# Reading a Minibinder's Interface with a DUF4180 Protein

The target was a bacterial DUF4180 domain-containing protein, possibly one domain of a longer chain.

Target sequence: MKFIIHNLNNTSAIELLTDEKCFQSEQDALDLMANVDYQFNSRKIIVHKENVDENFFNLRTGLAGGILQKFTNYKVRLAIVGDFTNYSSKSFRDFMYESNKNKLIMFLPDLDTALKEFES

Starting binder, 71 residues: GLEELARRYLGTGDRDEKRRLLKGMRKVLADAYLGVRRANPEMTPAAAREAERYLDQYMAVQQELARVEAQ

Computed backbone of the complex, before any changes:
């Protein structure tokens, strides 16, 4: 598990680089938040869609909702970057739309977009 | 430990000392969280609650540290 530090104006955003799946459980999400905060004093995290466990994208599992609740509780912002245009589930598209509005958990097309959102 | 750092924090008016004590508490709490995680590779409900209690306190200390540093 490796991290890239993106230094922005008055903050840092931390990009997770991994060959393994993340967000397999709520505990995985808590571990990531704790490690990023402790190592980099940052509450702005970027993960790549292809590294997120597939059960996250199945709302029936409750995994996405539970993880987002933890990010909300600890006021940690998350950007999941990747191609979301292929999702046919109306419920997941609605979930992403609502989540993007509050800007705590964002589903964005690429890294540059995530960095712009964390800078503002 | 944590209780002594907290007592000293509450008893000082010095901003630099407050900052140092909060950083000490932050380290103790981060180490405690990671210690629970290392000791419990398969998280029982009790271990998960303990880890989350340390994380709650850690985040509260980080918020207070940010407030002190913004002054």
């Amino acid at each position: 598990m490796k991290f890239i530090i993106h230094n922005l104006n008055n903050t840092s955003a931390i990009e997770l680089l991994t060959d393994e799946k993340c967000f397999q459980s709520e505990q995985d999400a808590l571990d990531l938040m704790a490690n990023v905060d402790y190592q980099f004093n940052s509450r702005k995290i970027i993960v790549h869609k292809e590294n997120v466990d597939e059960n996250f994208f199945n709302l029936r599992t409750g995994l996405a909702g539970g993880i987002l609740q933890k990010f909300t509780n600890y006021k940690v912002r998350l950007a999941i970057v990747g191609d979301f245009t292929n999702y046919s589930s109306k419920s997941f598209r609605d979930f992403m739309y609502e989540s993007n509005k509050n800007k705590l958990i964002m589903f964005l097309p690429d890294l540059d977009t995530a960095l712009k959102e964390f800078e503002s | 430990g944590l209780e002594e750092l907290a007592r000293r924090y509450l008893g000082t008016g010095d901003r630099d000392e407050k900052r140092r004590l909060l950083k000490g508490m932050r380290k103790v709490l981060a180490d405690a969280y990671l210690g629970v995680r290392r000791a419990n590779p398969e998280m029982t409900p009790a271990a998960a609650r303990e880890a989350e209690r340390y994380l709650d306190q850690y985040m509260a200390v980080q918020q207070e540290l940010a407030r002190v540093e913004a002054q």

The site was mostly helical. The target offered nonpolar surface at L30 and A34, rings at Y38 and Y74, negative charges at D31 and D37, and positive charges at K70 and the loop residue R43. The binder faced these with helices 2 and 3 and the intervening loop.

All structures and outcomes were computed by a predictive model, with nothing measured in a lab. Every mutation was in the binder, and each mutant was compared with the parent, the best design up to that point.

## 1. R37P and E52M

With R37P and E52M, the design was far less likely to bind, by the model. R37 on helix 2 had formed a salt bridge with target D31, and E52 on helix 3 another with target K70. Both charges vanished, and no reliable pose emerged. Proline may also have distorted its helix.

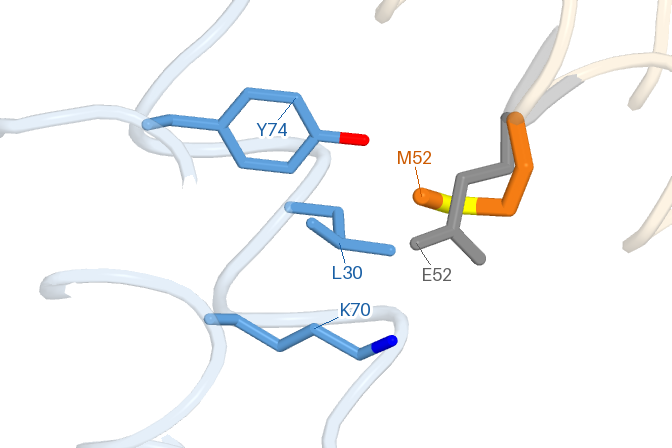
E52M overlaid on the parent's pose, with the old side chain gray, the new one orange, and target L30, K70 and Y74 blue. Throughout, dashed lines are the polar contacts of just the one model drawn; some don't hold up in repeat predictions, and the text doesn't count them.

## 2. A30F

A30F was predicted to be very helpful. On helix 2, alanine had reached only target Y38, whereas phenylalanine packed against A34, N35 and Y38. Covering more of the target helix apparently outweighed losses elsewhere, including hydrogen bonds to target Q27 and N41. This mutant became the parent.

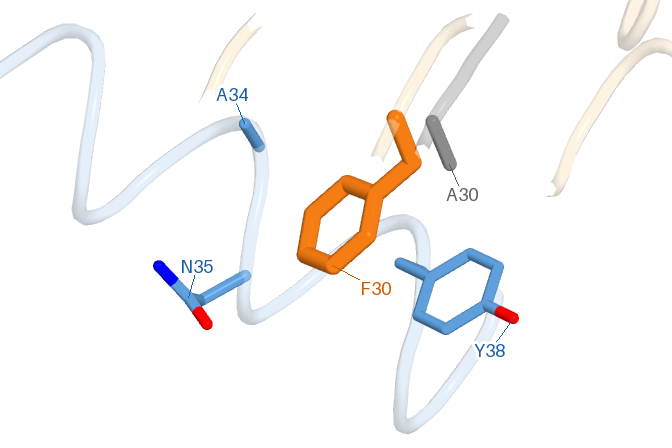
A30F beside target A34, N35 and Y38.

## 3. D56S and Y58Q

Together, D56S and Y58Q on helix 3 were computed to be favorable. Serine gave up aspartate's hydrogen bond to target Y74, while binder E52 gained one to that residue. Glutamine lost tyrosine's contacts with target Y38, but still hydrogen-bonded to D37 and added a bond to the A34 backbone. Neither mutation could be credited alone, and both were carried forward.

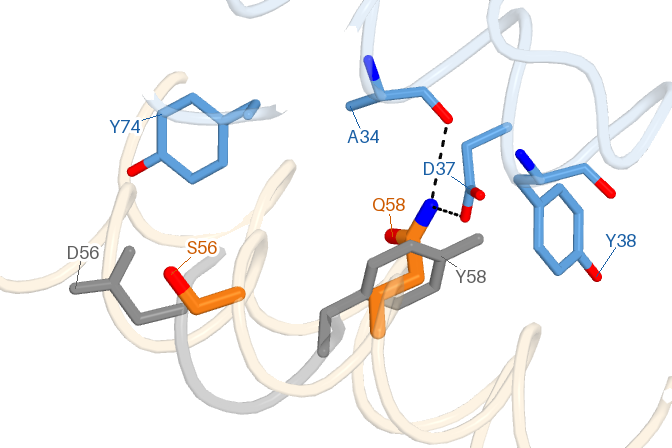
Y58Q and D56S with target A34, D37, Y38 and Y74.

## 4. F30N and S56V

The mutant carrying F30N and S56V was much less likely to bind, by the model. Asparagine touched target Y38 but no longer A34 or N35. Valine packed against target Y74, while binder L55 lost that contact. The missing ring at position 30 was a plausible cause, given mutant 2.

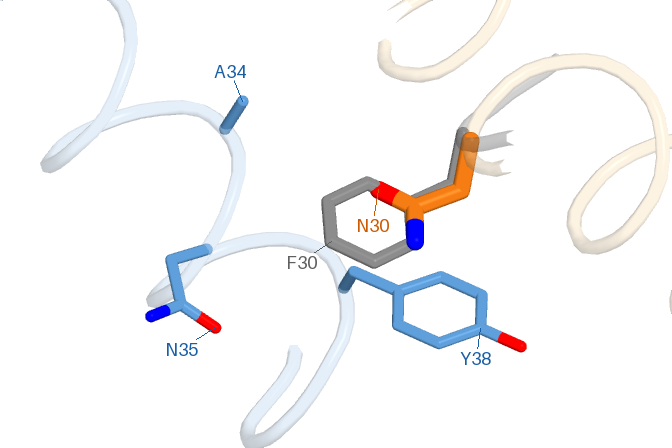
F30N near target A34, N35 and Y38.

## 5. F30D and L55I

Combining F30D with L55I was predicted to be very harmful. F30 and L55 had together covered target L30, A34, N35, Y38 and Y74, and the mutant could not be placed with confidence. Burying aspartate's charge is costly, and isoleucine branches nearer the backbone than leucine, so either might have spoiled the fit.

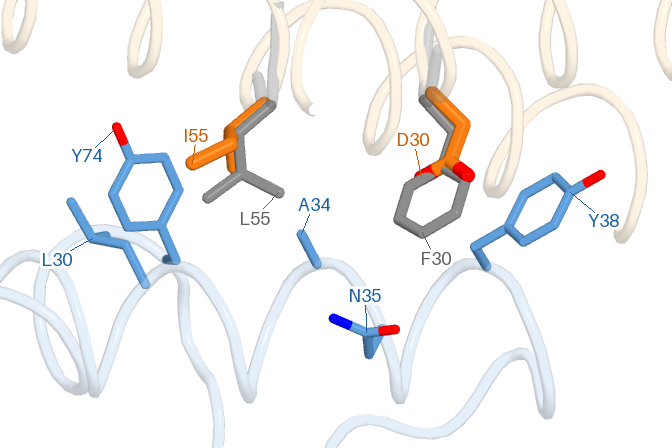
L55I and F30D on the parent's pose, with target L30, A34, N35, Y38 and Y74.

## 6. Y33F and Q58A

Y33F with Q58A was computed to be unfavorable. On helix 2, phenylalanine preserved the packing against target L30, D31 and A34, but lacked the hydroxyl for hydrogen bonding to D31. Alanine lost glutamine's bonds to target A34 and D37. Polar contacts therefore seemed to matter at one or both positions.

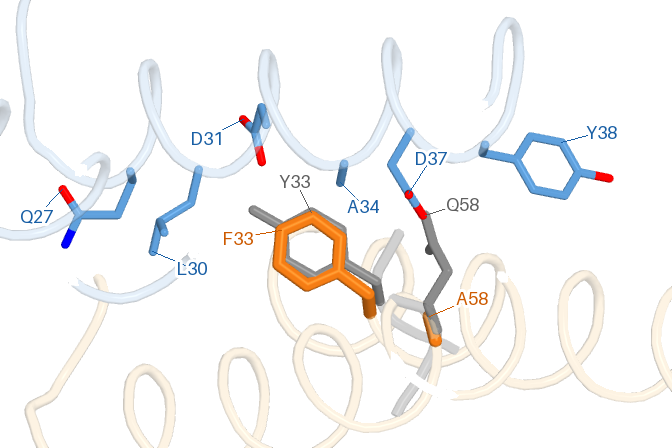
Y33F and Q58A with target L30, D31, A34 and D37.

## 7. Y33I and E52Y

By the model, Y33I and E52Y made binding far less likely. No dependable pose was found. Isoleucine had neither the ring nor the hydroxyl that had met target D31, and tyrosine could not replace the salt bridge to target K70. Either loss could have been responsible.

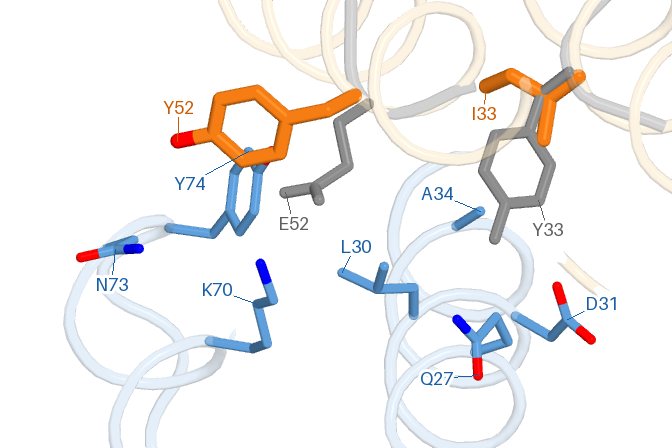
Y33I and E52Y on the parent's pose, near target L30, D31, A34, K70 and Y74.

## 8. K27F

K27F alone was predicted to be very harmful. This helix 2 lysine had only grazed target Y38, yet the mutant had no trustworthy pose. The contacts did not explain so large an effect.

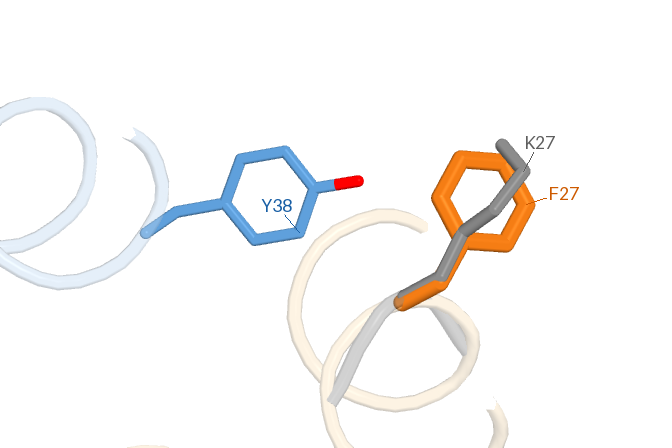
K27F overlaid on the parent's pose beside target Y38.

## 9. F30A and M59F

The pair F30A and M59F was computed to be strongly unfavorable. Alanine withdrew from target A34 and N35. On helix 3, F59 kept methionine's packing against target D37, R43 and Y74 and added M33 and V76, but lost a backbone hydrogen bond to R43. Its wider reach apparently could not make up for reversing A30F, and may have carried its own cost.

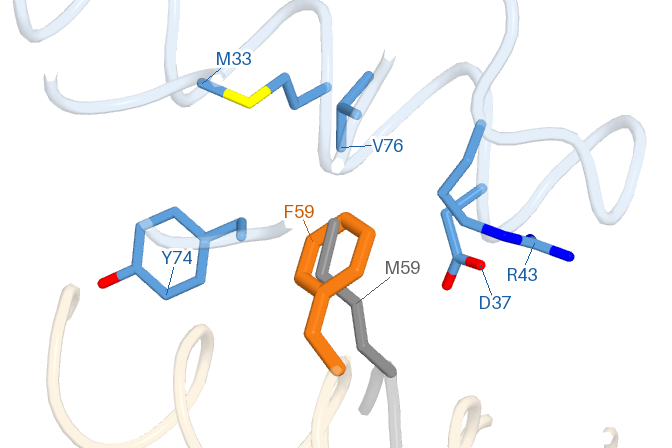
M59F among target M33, D37, R43, Y74 and V76.

## 10. M43A and M59Q

M43A and M59Q left the design much less likely to bind, by the model. M43, in the binder's loop, had rested on target Q27, and M59 had lain against target D37, R43 and Y74. Shortening one side chain and making the other polar may have weakened this packing, though the pose was too uncertain to tell.

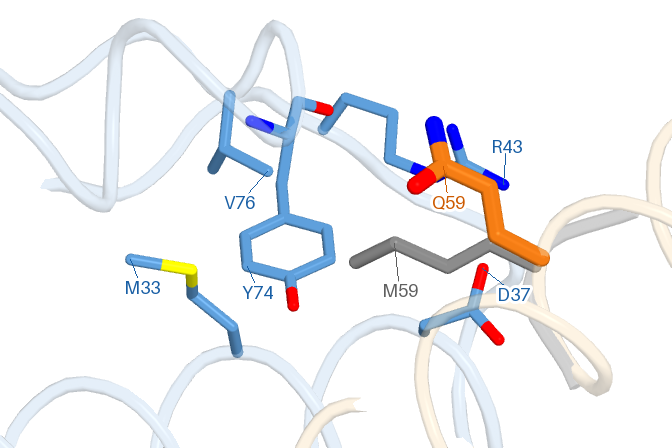
M59Q on the parent's pose, among target M33, D37, R43, Y74 and V76.

## 11. Q58H and Q62T

Q58H plus Q62T, both on helix 3, was predicted to be harmful. Each new residue hydrogen-bonded to target D37, but the glutamines' bonds to the target backbone at A34 and D37 disappeared. Glutamine's length and flexibility perhaps suited one or both positions better.

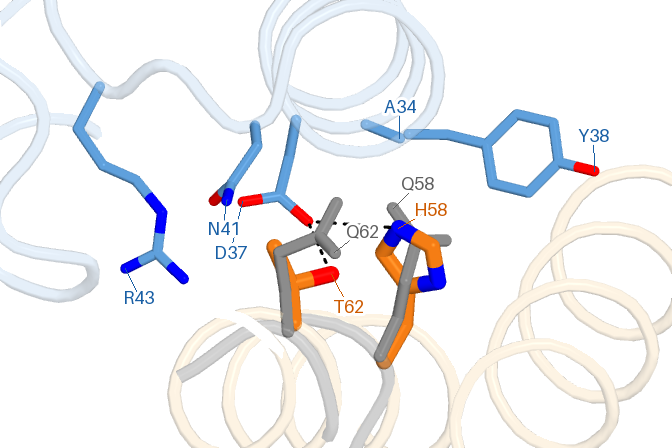
Q62T and Q58H with target A34, D37, Y38 and N41.

## 12. R26H and E52L

The computed effect of R26H with E52L was strongly unfavorable. R26 on helix 2 had leaned on target Y38, and E52 had paired with target K70. The model found no convincing pose. Losing glutamate's charge was again a suspect, although the accompanying mutation prevented a firm assignment.

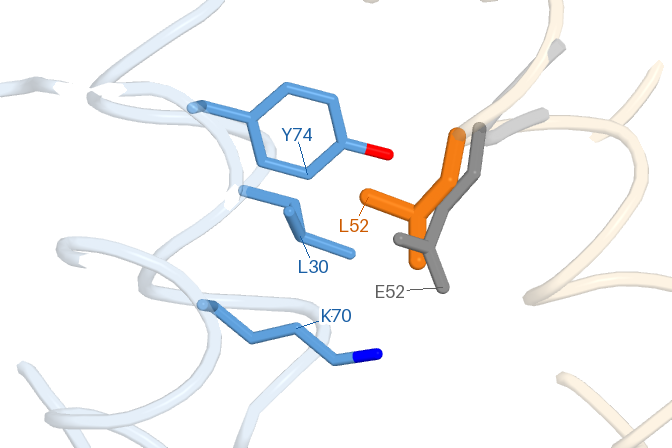
E52L on the parent's pose, facing target L30, K70 and Y74.

## 13. R26A and Q63D

With R26A and Q63D, the design was more likely to bind, by the model. Alanine still packed against target Y38. On helix 3, Q63 had scarcely reached target R43, whereas aspartate formed a salt bridge with it. That charge pair was a plausible contributor, but its effect was not separated from that of R26A. This mutant became the parent.

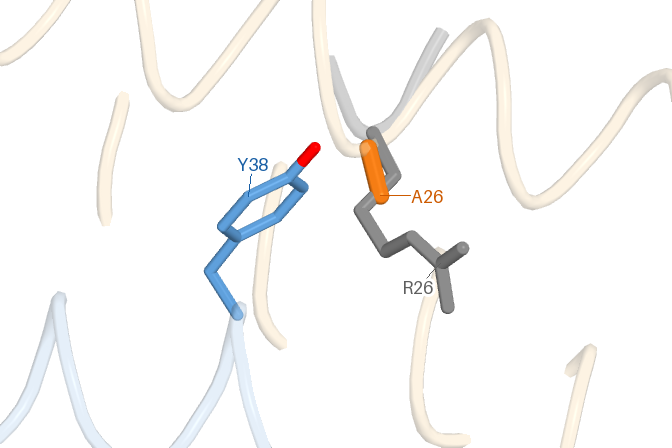
R26A beside target Y38.

## 14. F30H

F30H was predicted to be harmless, leaving the outcome about the same. Histidine packed against target A34 and Y38 but not N35, suggesting that a flat ring over the first two mattered more than reaching the third. The parent kept F30.

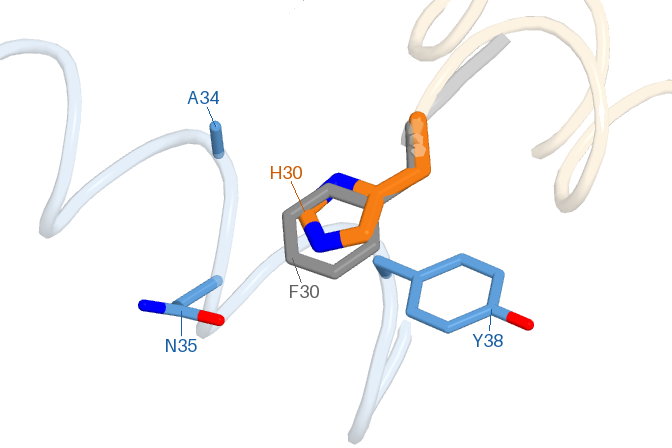
F30H with target A34, N35 and Y38.

## 15. Y33S

Y33S was computed to be highly unfavorable. Tyrosine had covered target L30 and A34 while hydrogen-bonding to D31, and the mutant lacked a reliable pose. Serine also carries a hydroxyl, but was probably too short for either job.

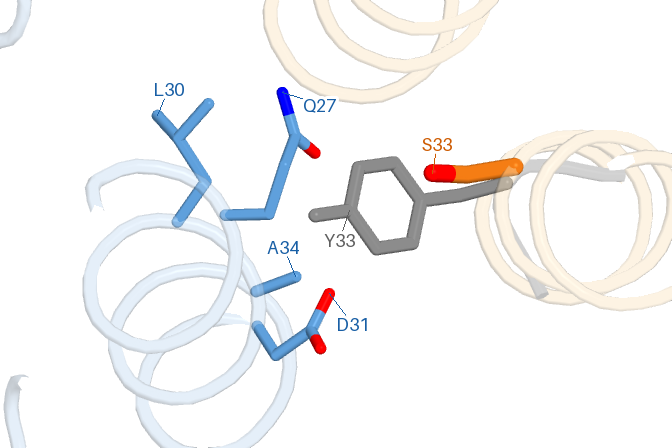
Y33S on the parent's pose, near target Q27, L30, D31 and A34.

## 16. R37H

By the model, the R37H mutant was far less likely to bind. Arginine had lain against target Q27 and formed a salt bridge with D31. Histidine is shorter and mostly uncharged at neutral pH, which may explain why the binder could not be confidently placed. Unlike mutant 1, this isolated position 37.

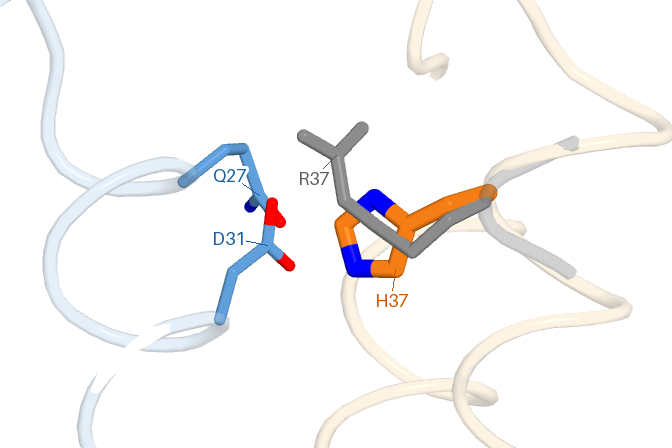
R37H on the parent's pose, opposite target Q27 and D31.

## 17. R37Y and Q62L

R37Y together with Q62L was predicted to be very harmful. Tyrosine removed the positive charge facing target D31, and leucine removed the amide beside target D37, Y38 and N41. No clear pose resulted. Given mutant 16, losing arginine might have been enough.

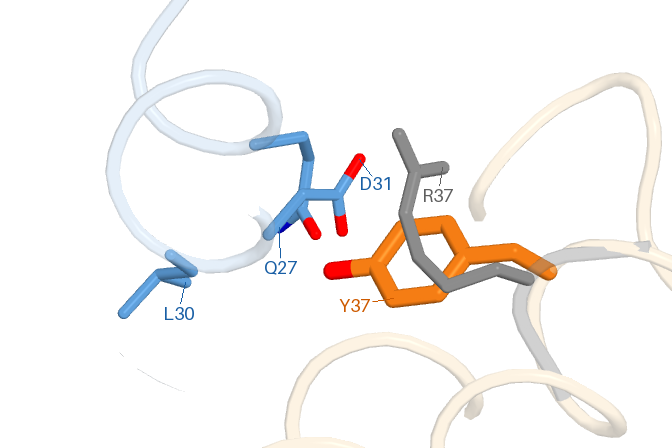
R37Y on the parent's pose, near target Q27, L30 and D31.

## 18. M59K and D63A

M59K and D63A were jointly computed to be strongly unfavorable. Both original residues had contacted target R43. Alanine could not keep the salt bridge, and lysine may have been repelled by that arginine, though there was no dependable pose to confirm this.

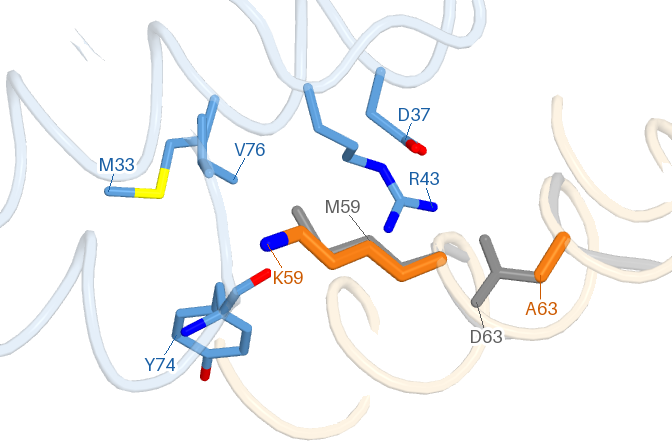
M59K and D63A on the parent's pose, with target D37, R43 and Y74.

## What the target wanted

The best design was mutant 13, which carried R26A, A30F, D56S, Y58Q and Q63D. By the model, it was far more likely to bind than the start, and its interface was predicted with confidence.

Final sequence: GLEELARRYLGTGDRDEKRRLLKGMAKVLFDAYLGVRRANPEMTPAAAREAERYLSQQMAVQDELARVEAQ

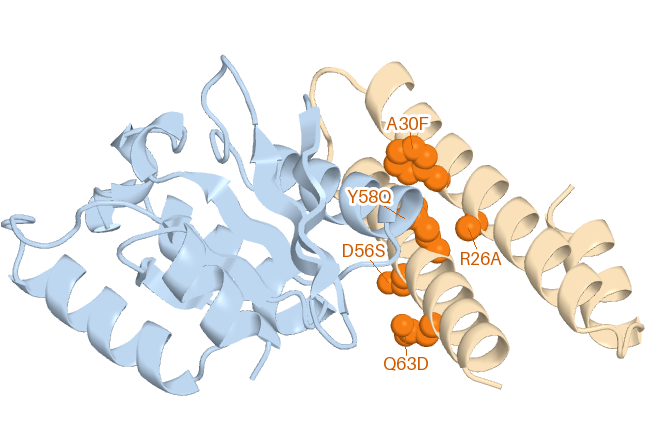
The final complex, with the target pale blue, the binder pale orange, and side chains differing from the start as orange spheres.

The clearest predicted preferences, supported by single mutations, lay on binder helix 2. Position 30 favored a ring, phenylalanine or histidine, over target A34 and Y38. Position 33 favored tyrosine, which combined packing with hydrogen bonding to target D31, and position 37 favored arginine, paired with the same aspartate.

On helix 3, the evidence came from double mutants and was less certain. The predictions favored acidic residues at 52 and 63, opposite target K70 and R43, and nonpolar L55 and M59 against target Y74. They also favored glutamines at 58 and 62, which bonded to the target backbone, alongside a small serine at 56.

The predictions argued against removing the rings at 30 and 33, neutralizing the salt-bridge partners, bringing positive charge near target R43, or putting phenylalanine at binder position 27.